User: The target is the UPF0122 protein GCWU0000282_000305 from Lachnospiraceae, or possibly one domain of it: MEKKADILDERLRISELFDYYGVLLKEGQSKLLEAYILEDLSLSEIAETEGISRQGVHDNLKRSIKQLEEFDNKLGLIKKSEEISQIADMIGKTISTCKDESLKENVLIDLVKLENIF

The starting binder is a nanobody: EVQLVESGGGLVQPGGSLRLSCAASGRTFSIKVMGWYRQAPGKGRELVAGITKDSGFAGYADSVKGRFTISRDNAKNTLYLQMNSLRPEDTAVYYCAFKKNFGGSLSPEDFDYWGQGTLVTVSS

Folding the sequences together gives this model.
Amino acid sequence: MEKKADILDERLRISELFDYYGVLLKEGQSKLLEAYILEDLSLSEIAETEGISRQGVHDNLKRSIKQLEEFDNKLGLIKKSEEISQIADMIGKTISTCKDESLKENVLIDLVKLENIF
Amino acid sequence: EVQLVESGGGLVQPGGSLRLSCAASGRTFSIKVMGWYRQAPGKGRELVAGITKDSGFAGYADSVKGRFTISRDNAKNTLYLQMNSLRPEDTAVYYCAFKKNFGGSLSPEDFDYWGQGTLVTVSS
Repeated sequence: MEKKADILDERLRISELFDYYGVLLKEGQSKLLEAYILEDLSLSEIAETEGISRQGVHDNLKRSIKQLEEFDNKLGLIKKSEEISQIADMIGKTISTCKDESLKENVLIDLVKLENIF
Repeated sequence: EVQLVESGGGLVQPGGSLRLSCAASGRTFSIKVMGWYRQAPGKGRELVAGITKDSGFAGYADSVKGRFTISRDNAKNTLYLQMNSLRPEDTAVYYCAFKKNFGGSLSPEDFDYWGQGTLVTVSS
């Protein structure tokens, strides 16, 4: 069994994967993951609500999480998003000394758009 | 560059309530995760609660679950902590913290920006 700190960190990690790749899962898988991640339900609570065994919930969540991880291994969107944020920070620092306030504002607006693509 | 300023701390009786605010300024649009941490005298800094800026995740330390509520107002760039049913053991300096990525953990070491702290004292 995982420690409480490990469980919270794991929920955060899975929430990121789900945010990027949840649409690729089957509806039943997404429902159980939402209950676990966003509604903070225990496996026993989910099992009671869905009318299946606690082990069945555990196995479904484990398979679903593995699928999300495999999607990210192939597509790499999380790392790409982090790299874009780093470059946007660098551009923001570069433009911060620009005396043309209209240009500076326009660049900063575009950086926000860029960071929100993913 | 993000600057964080906490407010709302003070002296309160056991069983009382306080609402902490964390005002953020600067390039806050890159922030993905926000949190409240606390540090009692002679102790390490510990997680109180964490929340994501745009997704639905919120998480709490077991010691405060059911009593504290973390929330955010993205339009005002403000993070909140509603603290109810306060106990003497909740006495600490409370810090807000922001980080730019989901990745890693809610460990204090993974956060990029910190406020200076606001003192909460629960006197018995």

Where does it sit?

Model: On a mostly helical site, where target residues L8, L12, I37, L38, L111 and V112 offer hydrophobic surface among charged neighbors such as D9, R11, E16, D89 and E115. Numbering is sequential along each chain, with no antibody scheme. All structures and binding effects here are computed, not measured. Each mutant is compared with the template, the best design so far.

User: Take N101R, G104L and L106W. In CDR3, N101 grazes target E82, G104 has no steady partner, and L106 lies against target L8 and L12, its backbone hydrogen-bonded to D9.

Model: Predicted affinity decreases. L104 reaches target R13, E16, L17 and I78, W106 hydrogen-bonds to E16, and R101 makes only glancing contact. The nanobody repositions, and its F57 leaves target R11. The added bulk may displace it, but no single change can be blamed.

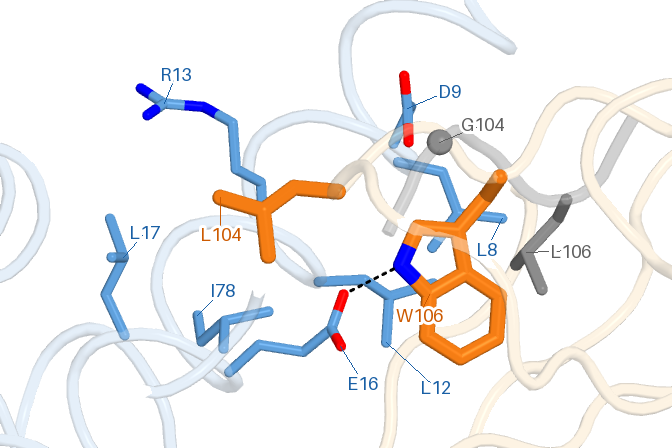
L106W and G104L near target L8, D9, L12 and E16, with old side chains gray, new ones orange and target residues blue. These views use one predicted model apiece and draw its polar contacts as dashes; the text follows the consensus of the predictions, so the two can differ.

User: What about F57W? This CDR2 phenylalanine rests on target R11 and L12.

Model: Computed binding is essentially unchanged, so the template stays. W57 keeps both partners and adds target S15 and I37. A larger aromatic ring seems to fit without offering an advantage.

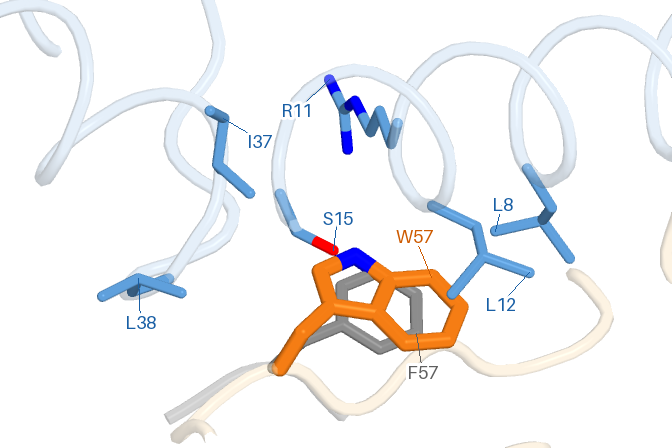
F57W with target R11, L12, S15 and I37.

User: And L106G, removing the side chain that meets target L8 and L12?

Model: This mutant ranks far worse, with no reliable placement on the target. Glycine could still form the backbone bond to D9, so lost hydrophobic contact or a looser loop is the likelier cause.

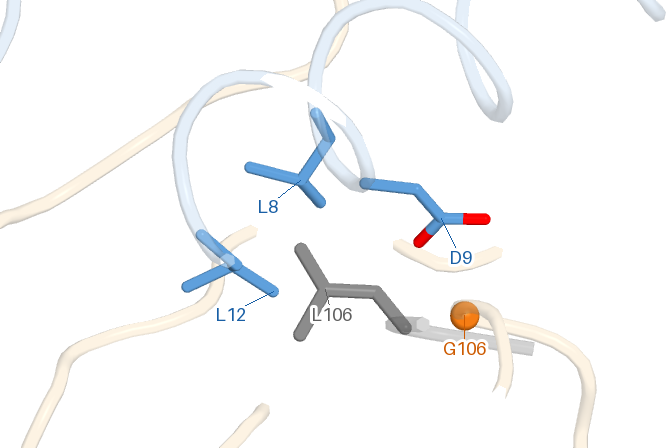
L106G with target L8, D9 and L12.

User: Consider F29S, S30R and F57L. In CDR1, F29 touches target V112 and E115, and S30 brushes D89 and E115. F57 sits on R11 and L12.

Model: Predicted affinity decreases sharply, and no dependable complex emerges. Losing aromatic rings from two separate patches is a plausible cause, though the three changes cannot be separated.

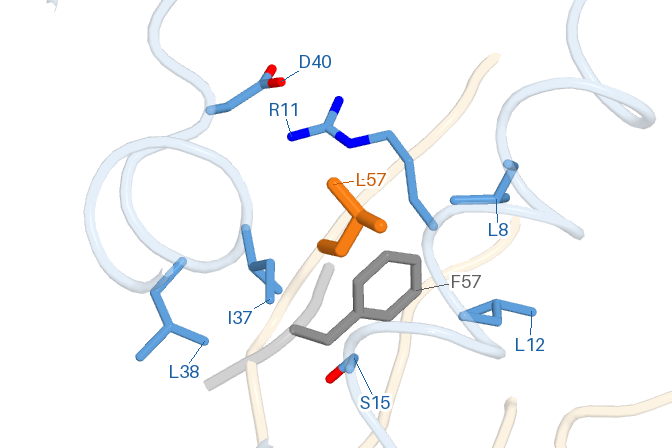
F57L with target R11, L12 and their neighbors.

User: How does F29P fare alone, at that contact with target V112 and E115?

Model: It is predicted to bind much more weakly, and its position on the target is uncertain. Proline removes the broad ring and constrains the CDR1 backbone; either could matter.

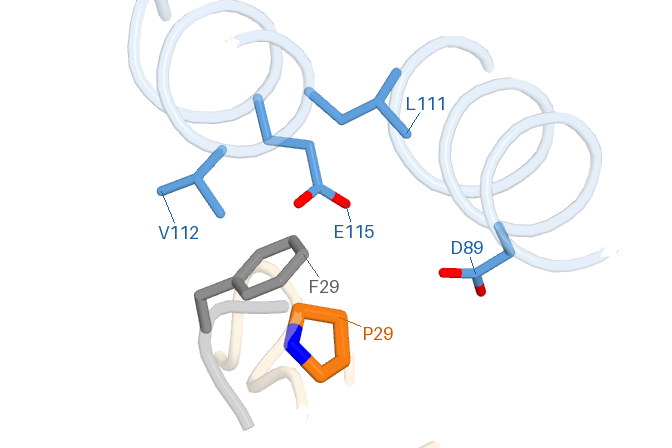
F29P with target D89, L111, V112 and E115.

User: Next are F57Y, G59P and L106K. F57 contacts target R11 and L12, G59 skims L8 and R11, and L106 covers L8 and L12.

Model: Computed binding goes down steeply, leaving no trustworthy arrangement to inspect. Lysine brings charge to a leucine patch, and proline may distort CDR2. Tyrosine cannot be judged in that company.

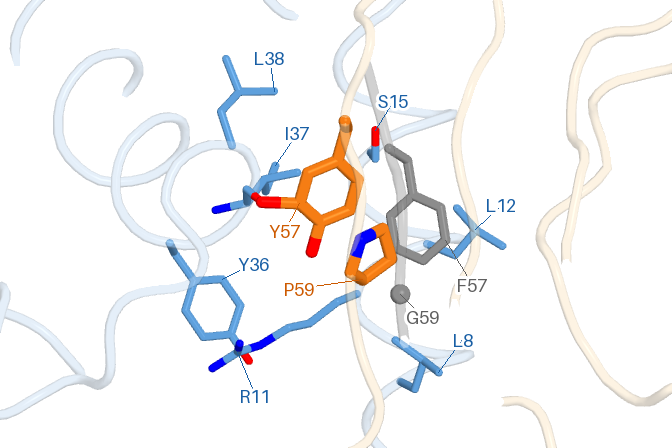
F57Y and G59P with target L8, R11, L12 and I37.

User: What of G56S, F102Y and L106W? G56 in CDR2 just reaches target L38, F102 in CDR3 leans on L12 and E16, and L106 meets L8 and L12.

Model: Predicted affinity increases, and all three enter the template. Y102 keeps its partners and adds a hydrogen bond to target D19. W106 spreads over L8, D9 and L12, retains the backbone bond to D9, and hydrogen-bonds to the backbone of L8. S56 remains peripheral.

Both new rings combine a hydrophobic face with a hydrogen-bond donor, which may suit this mixed surface, but the credit belongs to the set. L106W also appears in the first mutant, so its accompanying changes evidently matter.

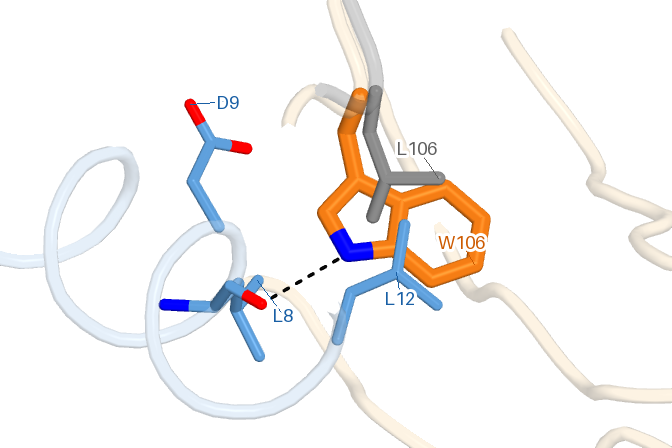
L106W with target L8, D9 and L12.

User: On that template, what about S56R, F57L and Y102F? S56 brushes target L38, F57 contacts R11 and L12, and Y102 touches L12 and E16 while bonding to D19.

Model: The mutant ranks much worse. R56 settles against L38 and L57 keeps its partners, but F102 retains only E16. Binder A58 loses its backbone hydrogen bond to target R11, and binder D54 comes close to target D19. That lost bond and the likely repulsion could both contribute.

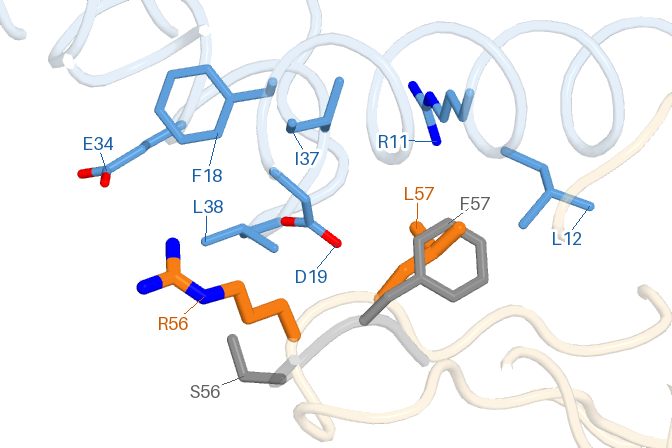
F57L and S56R with target R11, L12, D19 and L38.

User: Now F29L, S30R and G103R. F29 lies on target V112 and E115, S30 grazes S85 and E115, and G103 in CDR3 skims L12 and E16.

Model: Computed binding goes down a long way. R30 forms salt bridges with target D89 and E115, yet L29 holds only V112, and R103 hardly engages anything. Exposed salt bridges may not repay a smaller side chain at 29 or lost flexibility at 103.

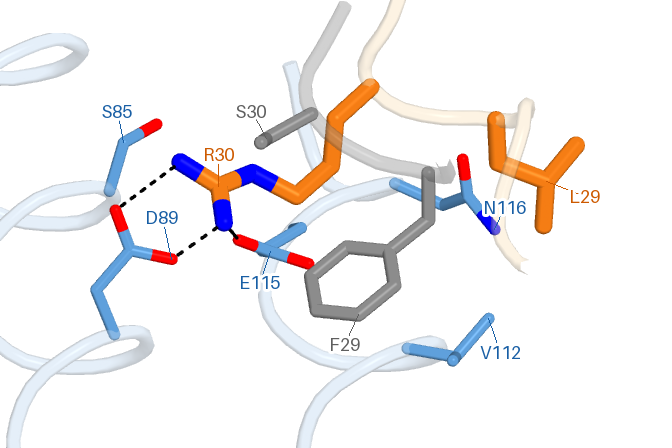
F29L and S30R with target D89, V112 and E115.

User: What does F57R do where the ring meets target R11 and L12?

Model: Predicted affinity decreases greatly, with no credible docking. Arginine would put a positive charge beside R11 and cover L12 poorly, which may explain it.

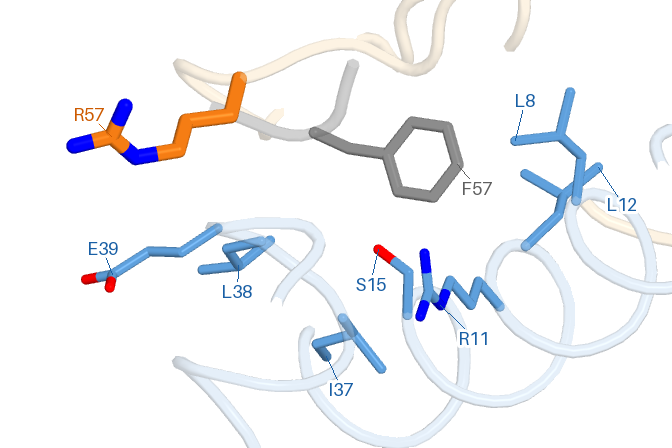
F57R with target R11, L12 and their neighbors.

User: And S105G? This CDR3 serine only lightly touches target D9 and L12.

Model: It is predicted to bind more tightly and is carried forward. G105 is just as marginal, but binder V33 now meets target L12. Glycine may let the loop settle more comfortably, an indirect benefit.

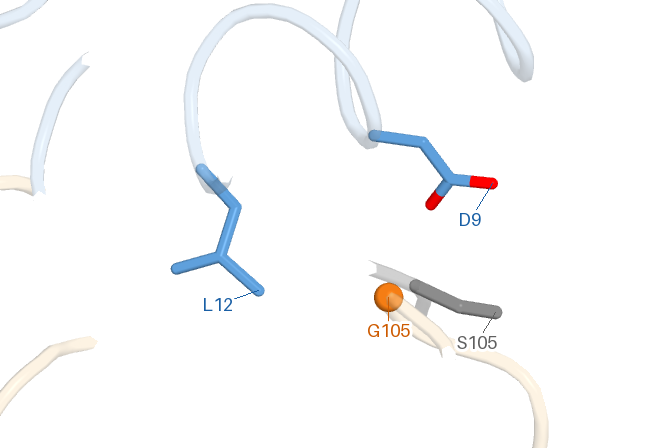
S105G with target D9 and L12.

User: What about F57L by itself, again facing target R11 and L12?

Model: It ranks far worse. L57 keeps both partners and adds target S15 and I37, and binder S56 and K65 gain hydrogen bonds, while binder N101 loses target E82. The contacts do not readily explain the drop. Perhaps a flat ring fits along R11 in a way leucine cannot.

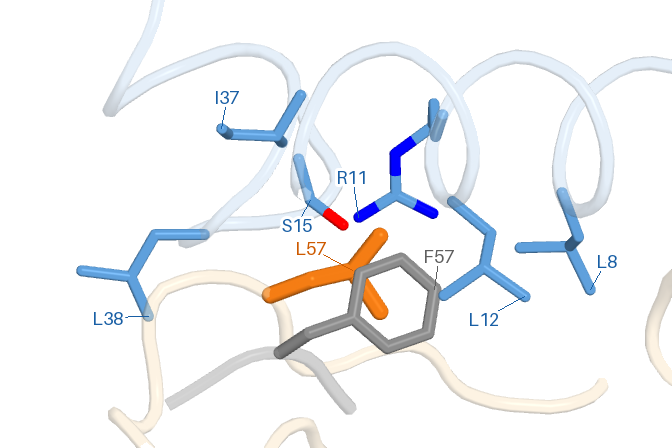
F57L with target R11, L12, S15 and I37.

User: Take S30T, where the serine brushes target S85, D89 and E115.

Model: Computed binding goes up, and T30 joins the template. It sits against D89, and neighboring binder F29 gains target L111. The extra methyl group may fill a small gap and steady CDR1.

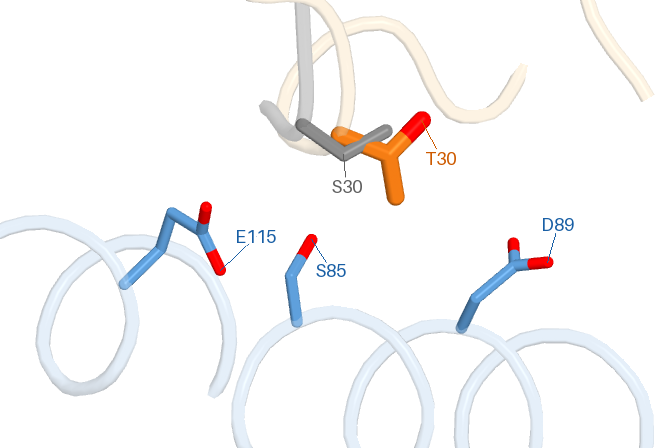
S30T with target S85, D89 and E115.

User: How about W106H? The tryptophan covers target L8, D9 and L12 and hydrogen-bonds to L8 and D9.

Model: This mutant is predicted to bind far more weakly. H106 hydrogen-bonds to D9 and E16 but gives up L8. The nanobody moves, and its R27 loses target K93 and a salt bridge to D89. A smaller, more polar ring probably serves the leucine patch poorly.

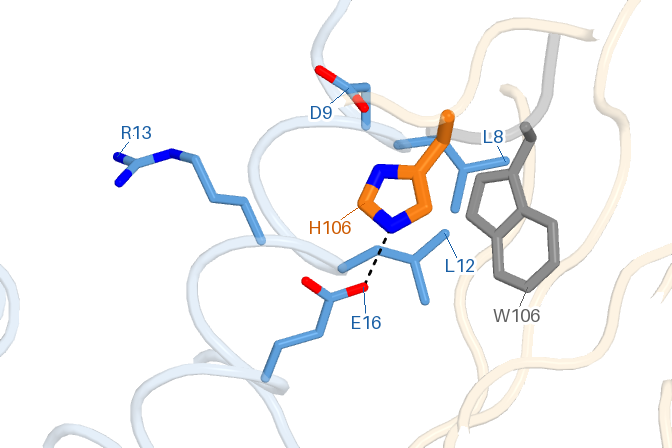
W106H with target L8, D9, L12 and E16.

User: Consider R27N, T52I and G59L. R27 in CDR1 lies along target D89, G92 and K93, salt-bridged to D89. In CDR2, T52 grazes L12, and G59 grazes L8 and R11.

Model: Predicted affinity decreases markedly, and the complex cannot be modelled with confidence. Asparagine cannot form the salt bridge, and the larger CDR2 side chains may crowd the interface, but their shares are unknown.

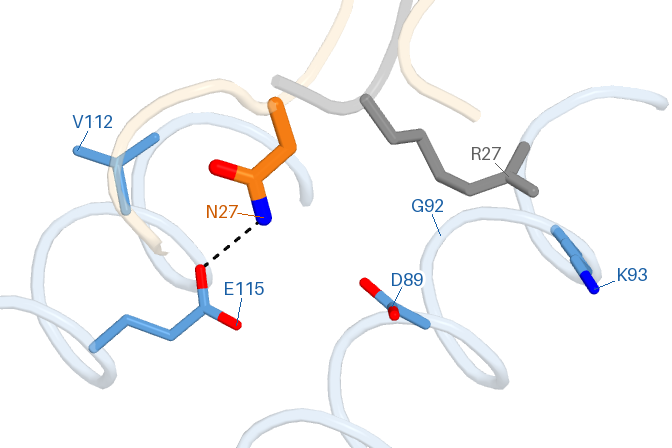
R27N with target D89, G92 and K93.

User: What happens with T30D, where threonine touches target D89?

Model: It ranks worse. D30 lies near target D89 and E115, and binder R27 loses G92 and K93. Repulsion between the acids probably unsettles CDR1.

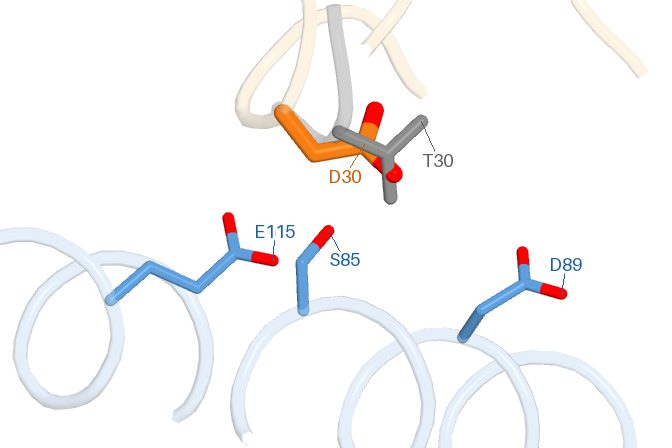
T30D with target S85, D89 and E115.

User: And F57I, at the contact with target R11 and L12?

Model: Computed binding goes down heavily. I57 leaves both partners and only brushes target I37 and L38. Binder K65 gains contact with target D40, but binder A58 loses its backbone bond to R11. As with leucine, hydrophobicity alone seems unable to replace the ring.

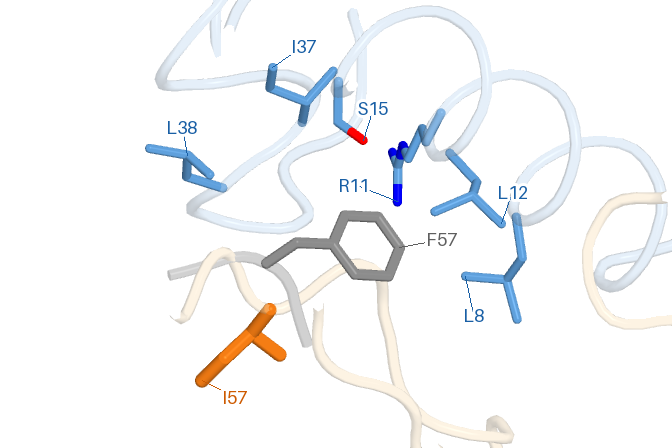
F57I with target R11, L12, I37 and L38.

User: Which design is best overall?

Model: The template carrying S30T, G56S, F102Y, S105G and L106W. It ranks far better than the start, with a confidently predicted interface.

Its sequence is: EVQLVESGGGLVQPGGSLRLSCAASGRTFTIKVMGWYRQAPGKGRELVAGITKDSSFAGYADSVKGRFTISRDNAKNTLYLQMNSLRPEDTAVYYCAFKKNYGGGWSPEDFDYWGQGTLVTVSS

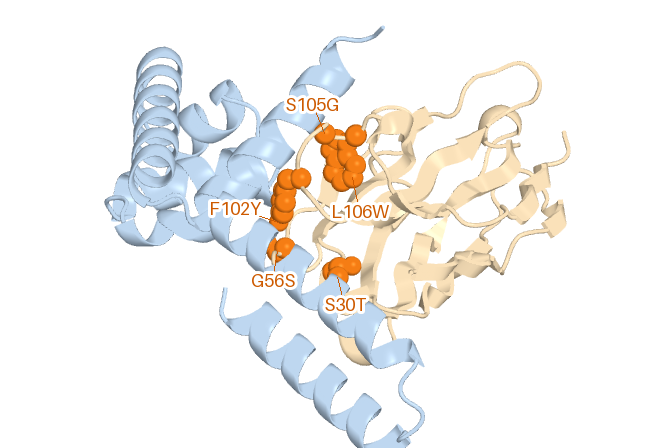
The final complex, with the target pale blue, the binder pale orange and side chains that differ from the start as orange spheres.

User: What does this target want from a binder?

Model: The predictions favor broad rings over its hydrophobic patches. Around target L8, R11 and L12, that means phenylalanine or tryptophan at binder position 57 and a large hydrophobic side chain at 106. The best design has W106 and Y102, though their benefit is seen only together with S56, and the Y102 bond to D19 is absent from the final model. Flexible glycine is favored at 105.

On the other patch, they favor keeping F29 against target A88, L111 and V112, beside a small, neutral threonine at 30. Salt bridges complete the modelled interface: binder R27 and K100 to target D89, K32 to E115, and K65 to D40, though none is tested alone.

The predictions disfavor leucine, isoleucine or arginine at 57, glycine or histidine at 106, proline at 29, and aspartate at 30. Extra contacts do not ensure better predicted binding, especially when the nanobody shifts or an aromatic ring is lost.